Scientist: The target is a thioredoxin domain-containing protein from Hexamitinae: MLFLALSVQIKELHTGVELKTFLNDNEYVFLKFFMDTCGHCHHLAPRFIDLEDMSPQAKLAEFNCNTDNSVCNEYEVNGVPTLLLFKNGKQIGEYESEYRDPKPMNKWISKTISEQNKTEM

The starting nanobody, numbered sequentially along its chain, is: QVQLQESGGGLVQAGGSLRLSCAASGSTDGIDSMGWYRQAPGKQRELLASITSGGTKLYADSVKDRFTISRDNAKNTVYLQINSLKPEDTAVYYCNSLVLGPGDYDDIYWGQGTQVTVSS

A model of the two together, with the target as the first chain:
């Protein structure tokens, strides 16, 4: 039996405590909210893995709304998948582009971080 | 655009059964999946079962031997048969639906919930 080990893994978060800890431990987090039965979420999943391989400026993570839906309500997740960018635990953007490919997502992350740094006084 | 109406909750003795119903109305052609959740006071809302438009079913391990989800496509209604009820099953039971949106995402809709109370 041949086992293929991926060298990059995206952290899957299941509780609000896990999420808050992860957001506090990492300066920038790009977070995907998803549900197990969501067709668009399944389509996005391999693209999110490809994004990680591009070494983006934010740590990638995902939160399964099936395991703790109250967290998704807290972040006003009204549809899935939802892609949010955080700085030090505070939401600084939402990726709403129809272009959910790795390169556009990575470019948006970098631009949003750059713009956030310019507006911090 | 989709409205969900739960029914079938109530008071039941331990060991009893209930059949919950969730009727979807409105723009139902885009329904991707429907599911059942429950939330007891002070607890997180948890997934119990879901069924896709293609008929694929998913159950939480905690309930898979007692609960059965089914769907009547003609009525856009999903059912949750809940058997061998225990006092620990007391909760508000919510129906949800994932509906294909115009973009690359599913919109999430929730019903108002139906109370299930299991007495010992």

All structures and outcomes here are computed predictions, with no experimental confirmation.

The first variant is Leu98Ala + Tyr105Glu, in CDR3 of a binder with no reliable pose to read contacts from. How does it fare against the start?

Colleague: It is predicted to fare worse, so the start remains the reference. The variant has no dependable pose either, so contacts cannot explain the loss, and neither change can be blamed alone.

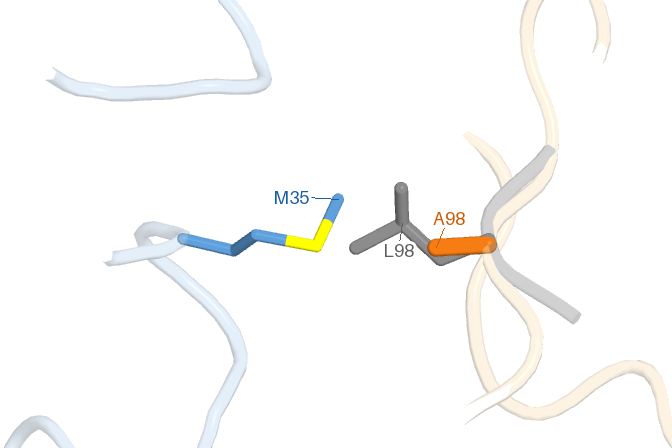
Leu98Ala near target Met35, with the old binder laid onto the new pose, the old side chain gray, the new one orange and the target's residues blue. Throughout, dashed lines are the polar contacts of just the one model drawn; only those that persist from model to model count as bonds in the text.

Scientist: Asp107, also in CDR3, likewise has no contacts we can trust. Would Asp107Tyr leave binding unaffected?

Colleague: No, predicted binding rises greatly, and this becomes the reference. The binder now has a defined pose, with Tyr107 grazing target Asn78 and Gly79. Such light contact hardly explains the gain, so removing the negative charge may matter too.

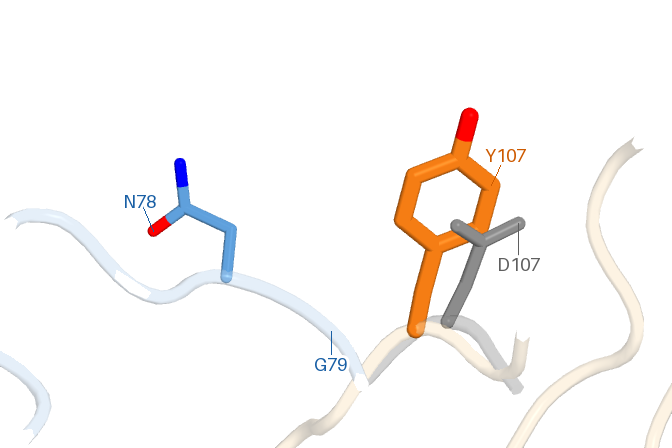
Asp107Tyr beside target Asn78 and Gly79.

Scientist: Asp104 in CDR3 rests against target His40, and its backbone hydrogen-bonds to target Arg100. Does Asp104Lys weaken or strengthen the grip?

Colleague: It strengthens the modelled grip and is carried forward. Lys104 makes the same contacts, so they don't explain the improvement. A positive side chain may be a better neighbor for target Glu98.

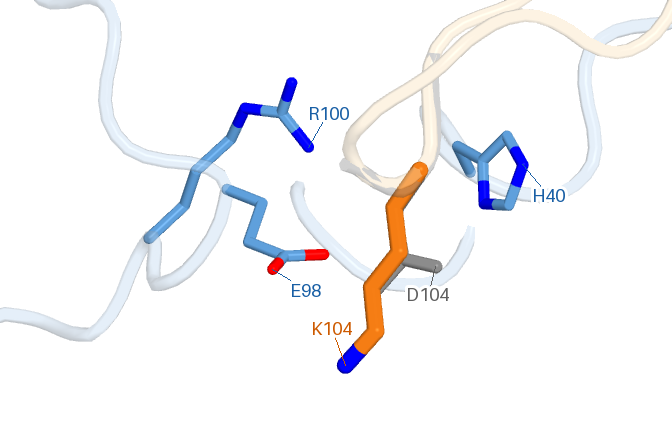
Asp104Lys with target His40, Glu98 and Arg100.

Scientist: Ser50 in CDR2 just brushes target Thr37. Does Ser50Leu improve or worsen binding?

Colleague: It worsens predicted binding sharply, so serine stays. Leucine presses more fully against Thr37, but more contact need not mean a better fit. There may be room here only for a small side chain.

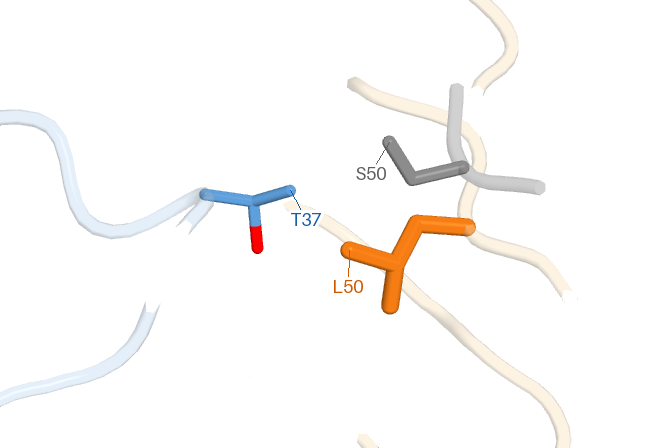
Ser50Leu beside target Thr37.

Scientist: Tyr105 in CDR3 lies along the target loop of Gly79, Val80 and Pro81, hydrogen-bonding to the Gly79 backbone. How does Tyr105Asp compare with the reference?

Colleague: It fares far worse in the prediction and is dropped. The binder can no longer be placed reliably. Aspartate plausibly gives up packing while bringing a negative charge toward target Glu94.

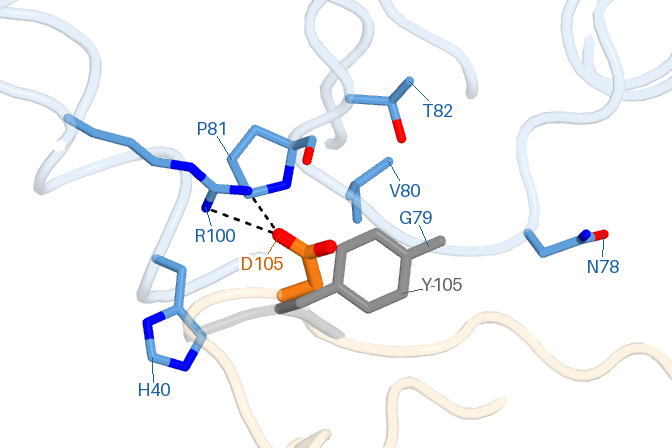
Tyr105Asp with target His40, Asn78 through Thr82, and Arg100.

Scientist: Would Tyr105Thr, replacing that same ring on the target loop, leave binding unaffected?

Colleague: Yes, predicted binding is essentially unaffected, and the reference keeps tyrosine. Threonine still touches target Gly79 and Val80. It loses the Pro81 contact and the bond to Gly79, but hydrogen-bonds to target Arg100, which may compensate. An aromatic ring appears dispensable here.

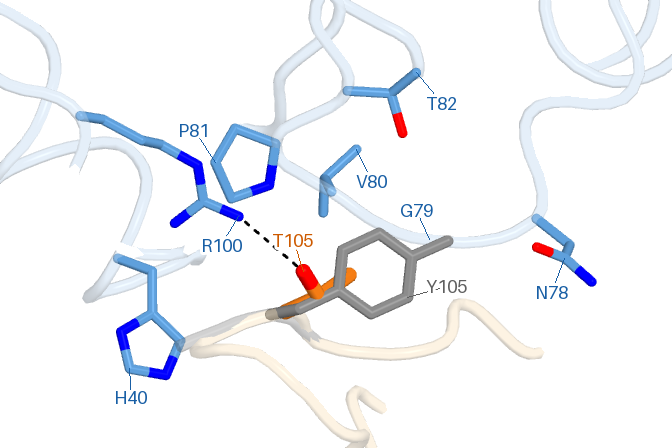
Tyr105Thr with target His40, Asn78 through Thr82, and Arg100.

Scientist: Next to Tyr105 and its loop contacts, binder Asp106 pairs backbone to backbone with target Val80. Does Tyr105Arg + Asp106Leu weaken or strengthen the grip?

Colleague: It strengthens the predicted grip, and both changes enter the reference. Arg105 touches target Val80, hydrogen-bonds to the Pro81 backbone and forms a salt bridge with Glu94, although the target's positive Arg100 is close. Leu106 keeps the backbone bond and adds packing against target Cys38 and His40. Binder Tyr107 settles onto target Asn78 and Gly79, while binder Ile108 leaves Gly79. The salt bridge and the hydrophobic packing could both help, but this variant cannot separate them.

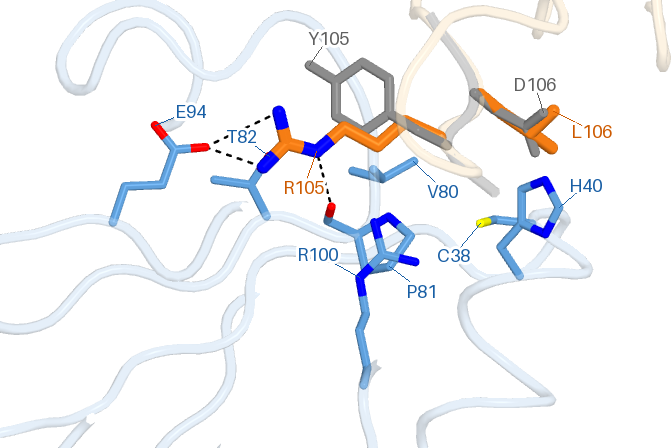
Tyr105Arg + Asp106Leu with target Cys38, His40, Val80, Pro81, Glu94 and Arg100.

Scientist: Leu98 in CDR3 sits against target Met35, Thr37 and Cys38. Does Leu98Pro improve or worsen binding?

Colleague: It greatly worsens computed binding, so leucine stays. Proline makes no lasting target contact. Binder Arg105 picks up target Gly79, but binder Leu106 loses target His40, and framework Trp110 loses its hydrogen bond to target Asn69. Proline probably lacks the reach for this patch and may distort the base of CDR3.

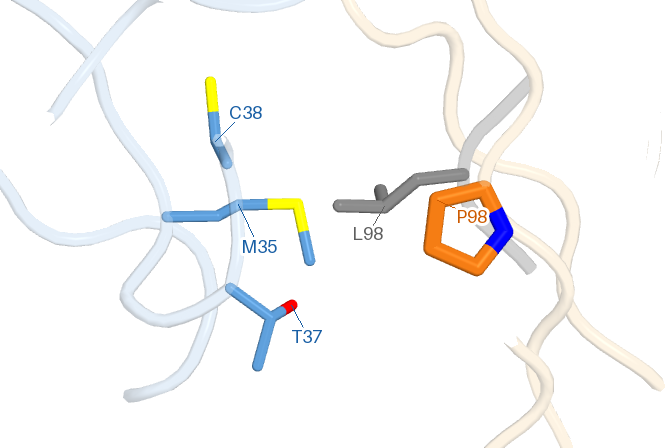
Leu98Pro with target Met35, Thr37 and Cys38.

Scientist: How does Leu98Phe fare, with a ring replacing the leucine on that same patch?

Colleague: It is predicted to fare much worse and is set aside. Phenylalanine reaches target Met35 and Thr37 but not Cys38. Framework Gln44 loses its hydrogen bond to the target His14 backbone, as does Trp110 its bond to target Asn69. The bulkier ring may shift how the whole binder sits.

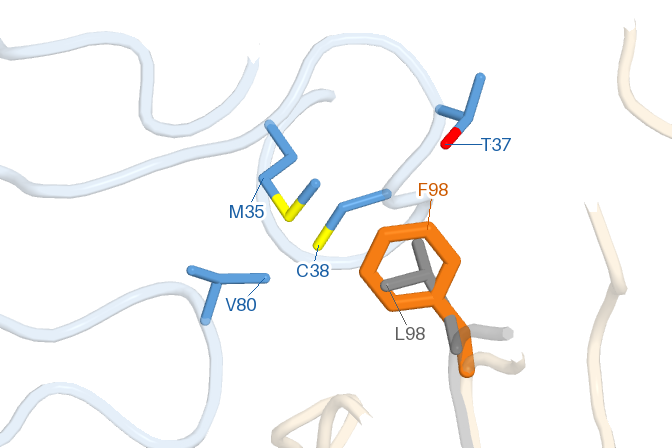
Leu98Phe with target Met35, Thr37, Cys38 and Val80.

Scientist: Binder Arg105 touches target Val80, bonds to the Pro81 backbone and pairs with Glu94. Is binding indifferent to Arg105Leu?

Colleague: No, it is expected to drop, so arginine stays. Leucine lies against Val80 and Pro81 but makes neither the hydrogen bond nor the salt bridge. Those interactions seem to outweigh any repulsion between arginine and target Arg100.

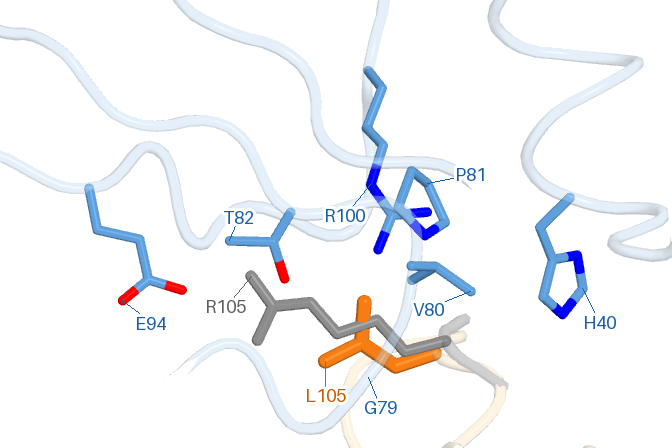
Arg105Leu with target Val80, Pro81, Glu94 and Arg100.

Scientist: Gly103 in CDR3 hydrogen-bonds through its backbone to target Arg100, and Arg105 has the contacts just described. Does Gly103Arg + Arg105Tyr loosen or tighten the grip?

Colleague: Neither; the modelled grip is about the same, and the reference stands. Arg103 keeps the bond to Arg100, adds one to the target Glu96 backbone and leans on Glu98. Tyr105 gives up the salt bridge, but touches target Gly79 and Val80 and hydrogen-bonds to Asn78 and the Gly79 backbone. Binder Ile108 regains Gly79, while Tyr107 loses its packing. Gains and losses may cancel, though neither change is isolated here.

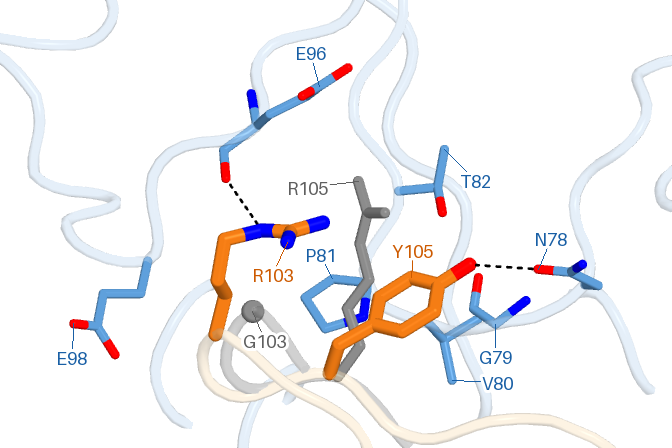
Gly103Arg + Arg105Tyr with target Asn78 through Thr82, Glu96 and Glu98.

Scientist: Ser33 in CDR1 makes no consistent contact with the target. Does Ser33Asn improve or worsen binding?

Colleague: It improves predicted binding and joins the reference. Asn33 hydrogen-bonds to the backbone of target Thr37. Its longer polar side chain probably spans a gap that serine cannot.

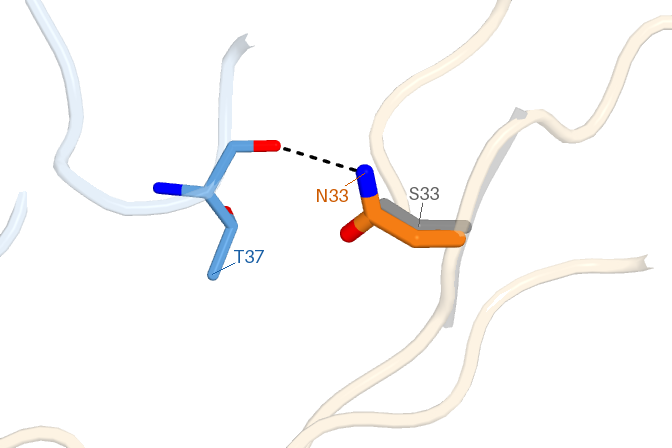
Ser33Asn beside target Thr37.

Scientist: Ile108 in CDR3 nestles against target Met35, Asn78 and Val80, and pairs backbone to backbone with Asn78. How does Ile108Gln fare?

Colleague: Far worse, by the prediction, so isoleucine stays. Glutamine keeps Met35 and hydrogen-bonds to target Asn69, but loses Asn78 and Val80. The framework contacts also shift: Tyr37 trades packing for a hydrogen bond at target Asn66, and Gln44 leaves target His14 and Thr67 to bond with Asp68. The new polar contacts apparently cannot replace the hydrophobic fit and backbone pairing.

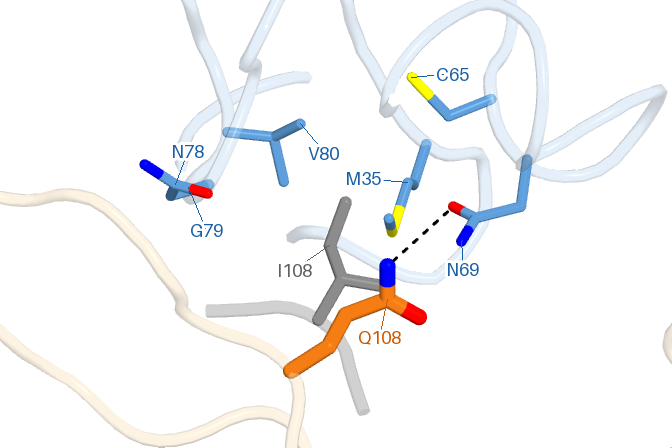
Ile108Gln with target Met35, Asn69, Asn78 and Val80.

Scientist: Back at binder Leu98, on target Met35, Thr37 and Cys38, would Leu98Gln leave binding unaffected?

Colleague: No, computed binding falls steeply, and the change is dropped. Glutamine hydrogen-bonds to Thr37 but loses leucine's packing. Binder Asn33 and Leu47 both lose their hold on Thr37, and binder Leu106 leaves target His40. A polar side chain of similar size seems a poor match for this largely nonpolar patch.

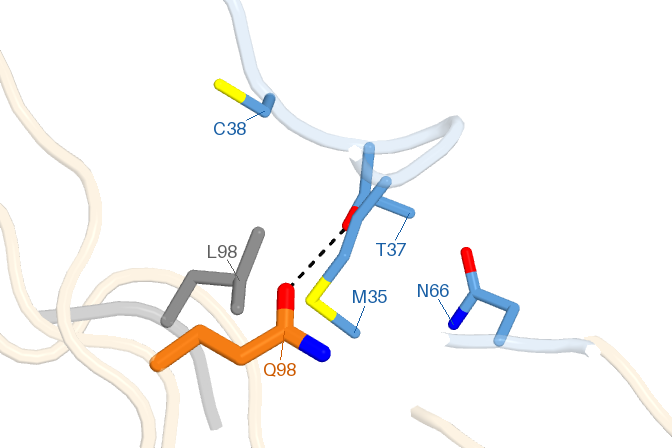
Leu98Gln with target Met35, Thr37, Cys38 and Asn66.

Scientist: Leu98Phe comes up again, replacing the same leucine contacts but now with Asn33 in the binder. Does it weaken or strengthen the grip?

Colleague: It weakens the predicted grip severely, so leucine remains. This time the ring touches target Met35, Thr37 and Cys38 alike. However, binder Gln44, Leu47 and Ile108 lose their packing against target Thr67, Thr37 and Asn78, respectively. Accommodating the ring again seems to cost contacts elsewhere.

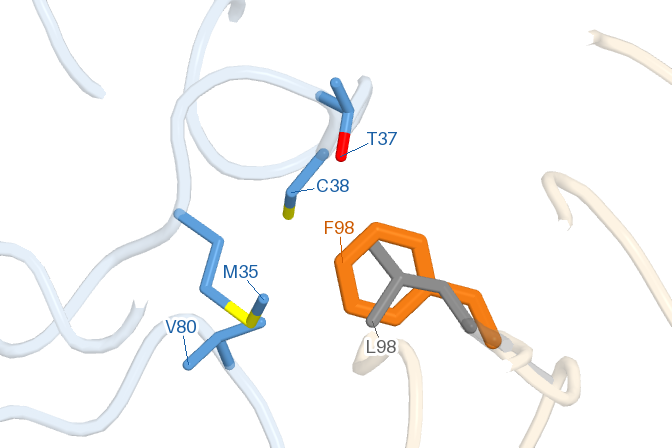
Leu98Phe with target Met35, Thr37, Cys38 and Val80.

Scientist: Binder Tyr107 lies against target Asn78 and Gly79. Does Tyr107Phe improve or worsen binding?

Colleague: Neither; it looks neutral in the prediction, and the reference keeps tyrosine. Phenylalanine makes the same contacts, suggesting that the ring does the packing and the hydroxyl adds little.

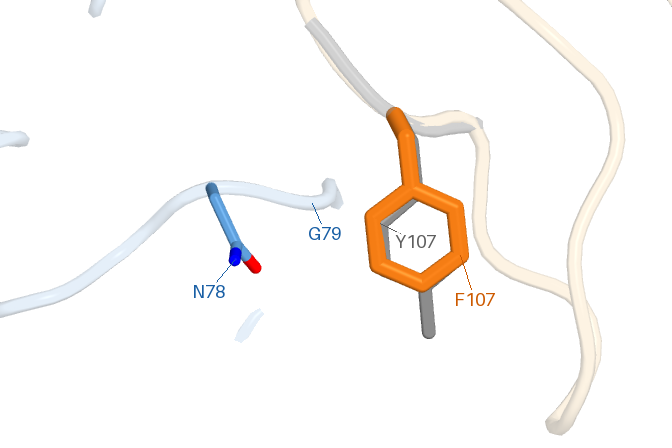
Tyr107Phe beside target Asn78 and Gly79.

Scientist: Binder Ile108 still holds target Met35, Asn78 and Val80, with its backbone bond to Asn78. How does Ile108Pro compare?

Colleague: It is predicted to fare worse and is not kept. Proline retains only Met35. Binder Asn33, Tyr37 and Arg45 gain hydrogen bonds to target Thr37, Asn66 and the Asn66 backbone, respectively, while binder Trp110 loses its bond to target Asn69. Proline is rigid and has no backbone amide hydrogen, which may explain the lost pairing with Asn78.

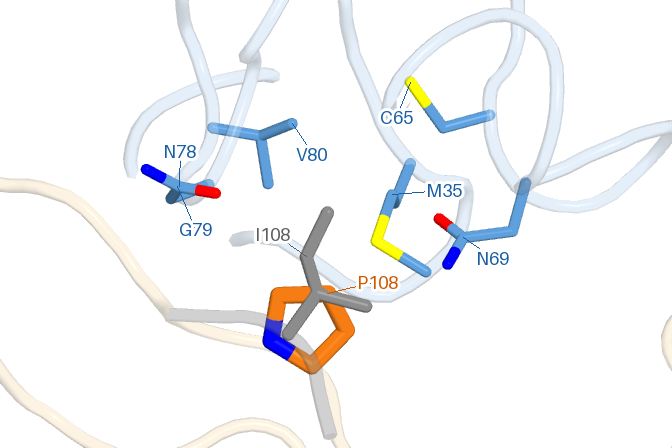
Ile108Pro with target Met35, Asn69, Asn78 and Val80.

Scientist: Would Ile108Arg, at that same spot between target Met35, Asn78 and Val80, leave binding unaffected?

Colleague: No, predicted binding drops sharply, and isoleucine stays. No reliable pose remains, so there are no new contacts to interpret. A long, charged side chain is probably hard to bury beside methionine and valine.

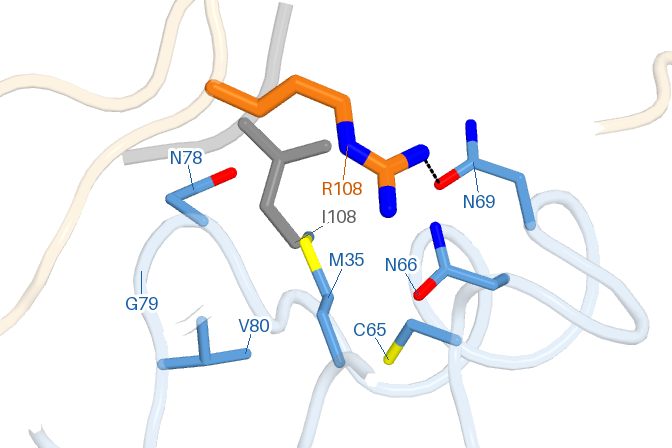
Ile108Arg with target Met35, Asn66, Asn69, Asn78 and Val80.

Scientist: Which design comes out best overall?

Colleague: The one carrying Ser33Asn + Asp104Lys + Tyr105Arg + Asp106Leu + Asp107Tyr, which has a confidently modelled interface and is predicted to bind far better than the start. Its sequence is: QVQLQESGGGLVQAGGSLRLSCAASGSTDGIDNMGWYRQAPGKQRELLASITSGGTKLYADSVKDRFTISRDNAKNTVYLQINSLKPEDTAVYYCNSLVLGPGKRLYIYWGQGTQVTVSS

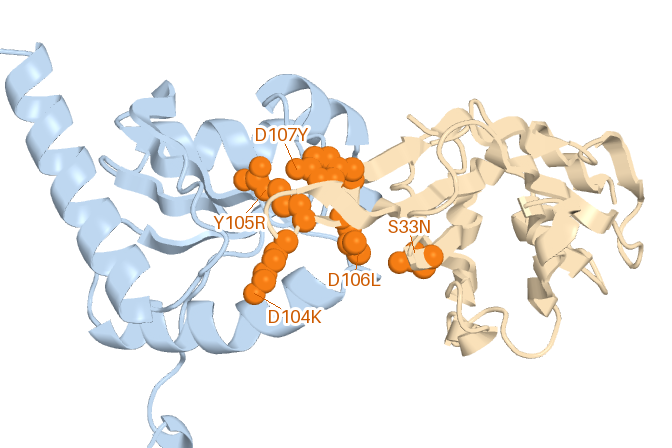
The whole final complex, with the target pale blue, the binder pale orange and the side chains that differ from the start as orange spheres.

Scientist: What does this target want from a binder?

Colleague: The predictions favor a CDR3 that pairs its backbone with target Asn78 and Val80, anchored by branched hydrophobic side chains. Leu98 covers target Met35, Thr37 and Cys38, and Ile108 fits against target Met35, Asn78 and Val80. Every replacement tried at either position does worse.

Between those anchors, they favor lysine over aspartate at 104 and an aromatic ring at 107. Position 105 is more tolerant, but arginine reaching target Glu94 beats leucine, in a design where Leu106 lies against target Cys38 and His40. Outside CDR3, they favor asparagine at 33, bonding to the target Thr37 backbone, and the small serine at 50. Framework Tyr37, Gln44, Arg45, Leu47 and Trp110 also meet the target, though no variant changes them.

The predictions argue against aspartate at 104, 105 or 107, leucine's bulk at 50, an aromatic ring at 98, proline or glutamine at either anchor, and arginine at 108. At those anchors, they favor keeping a close hydrophobic fit over gaining a side-chain hydrogen bond.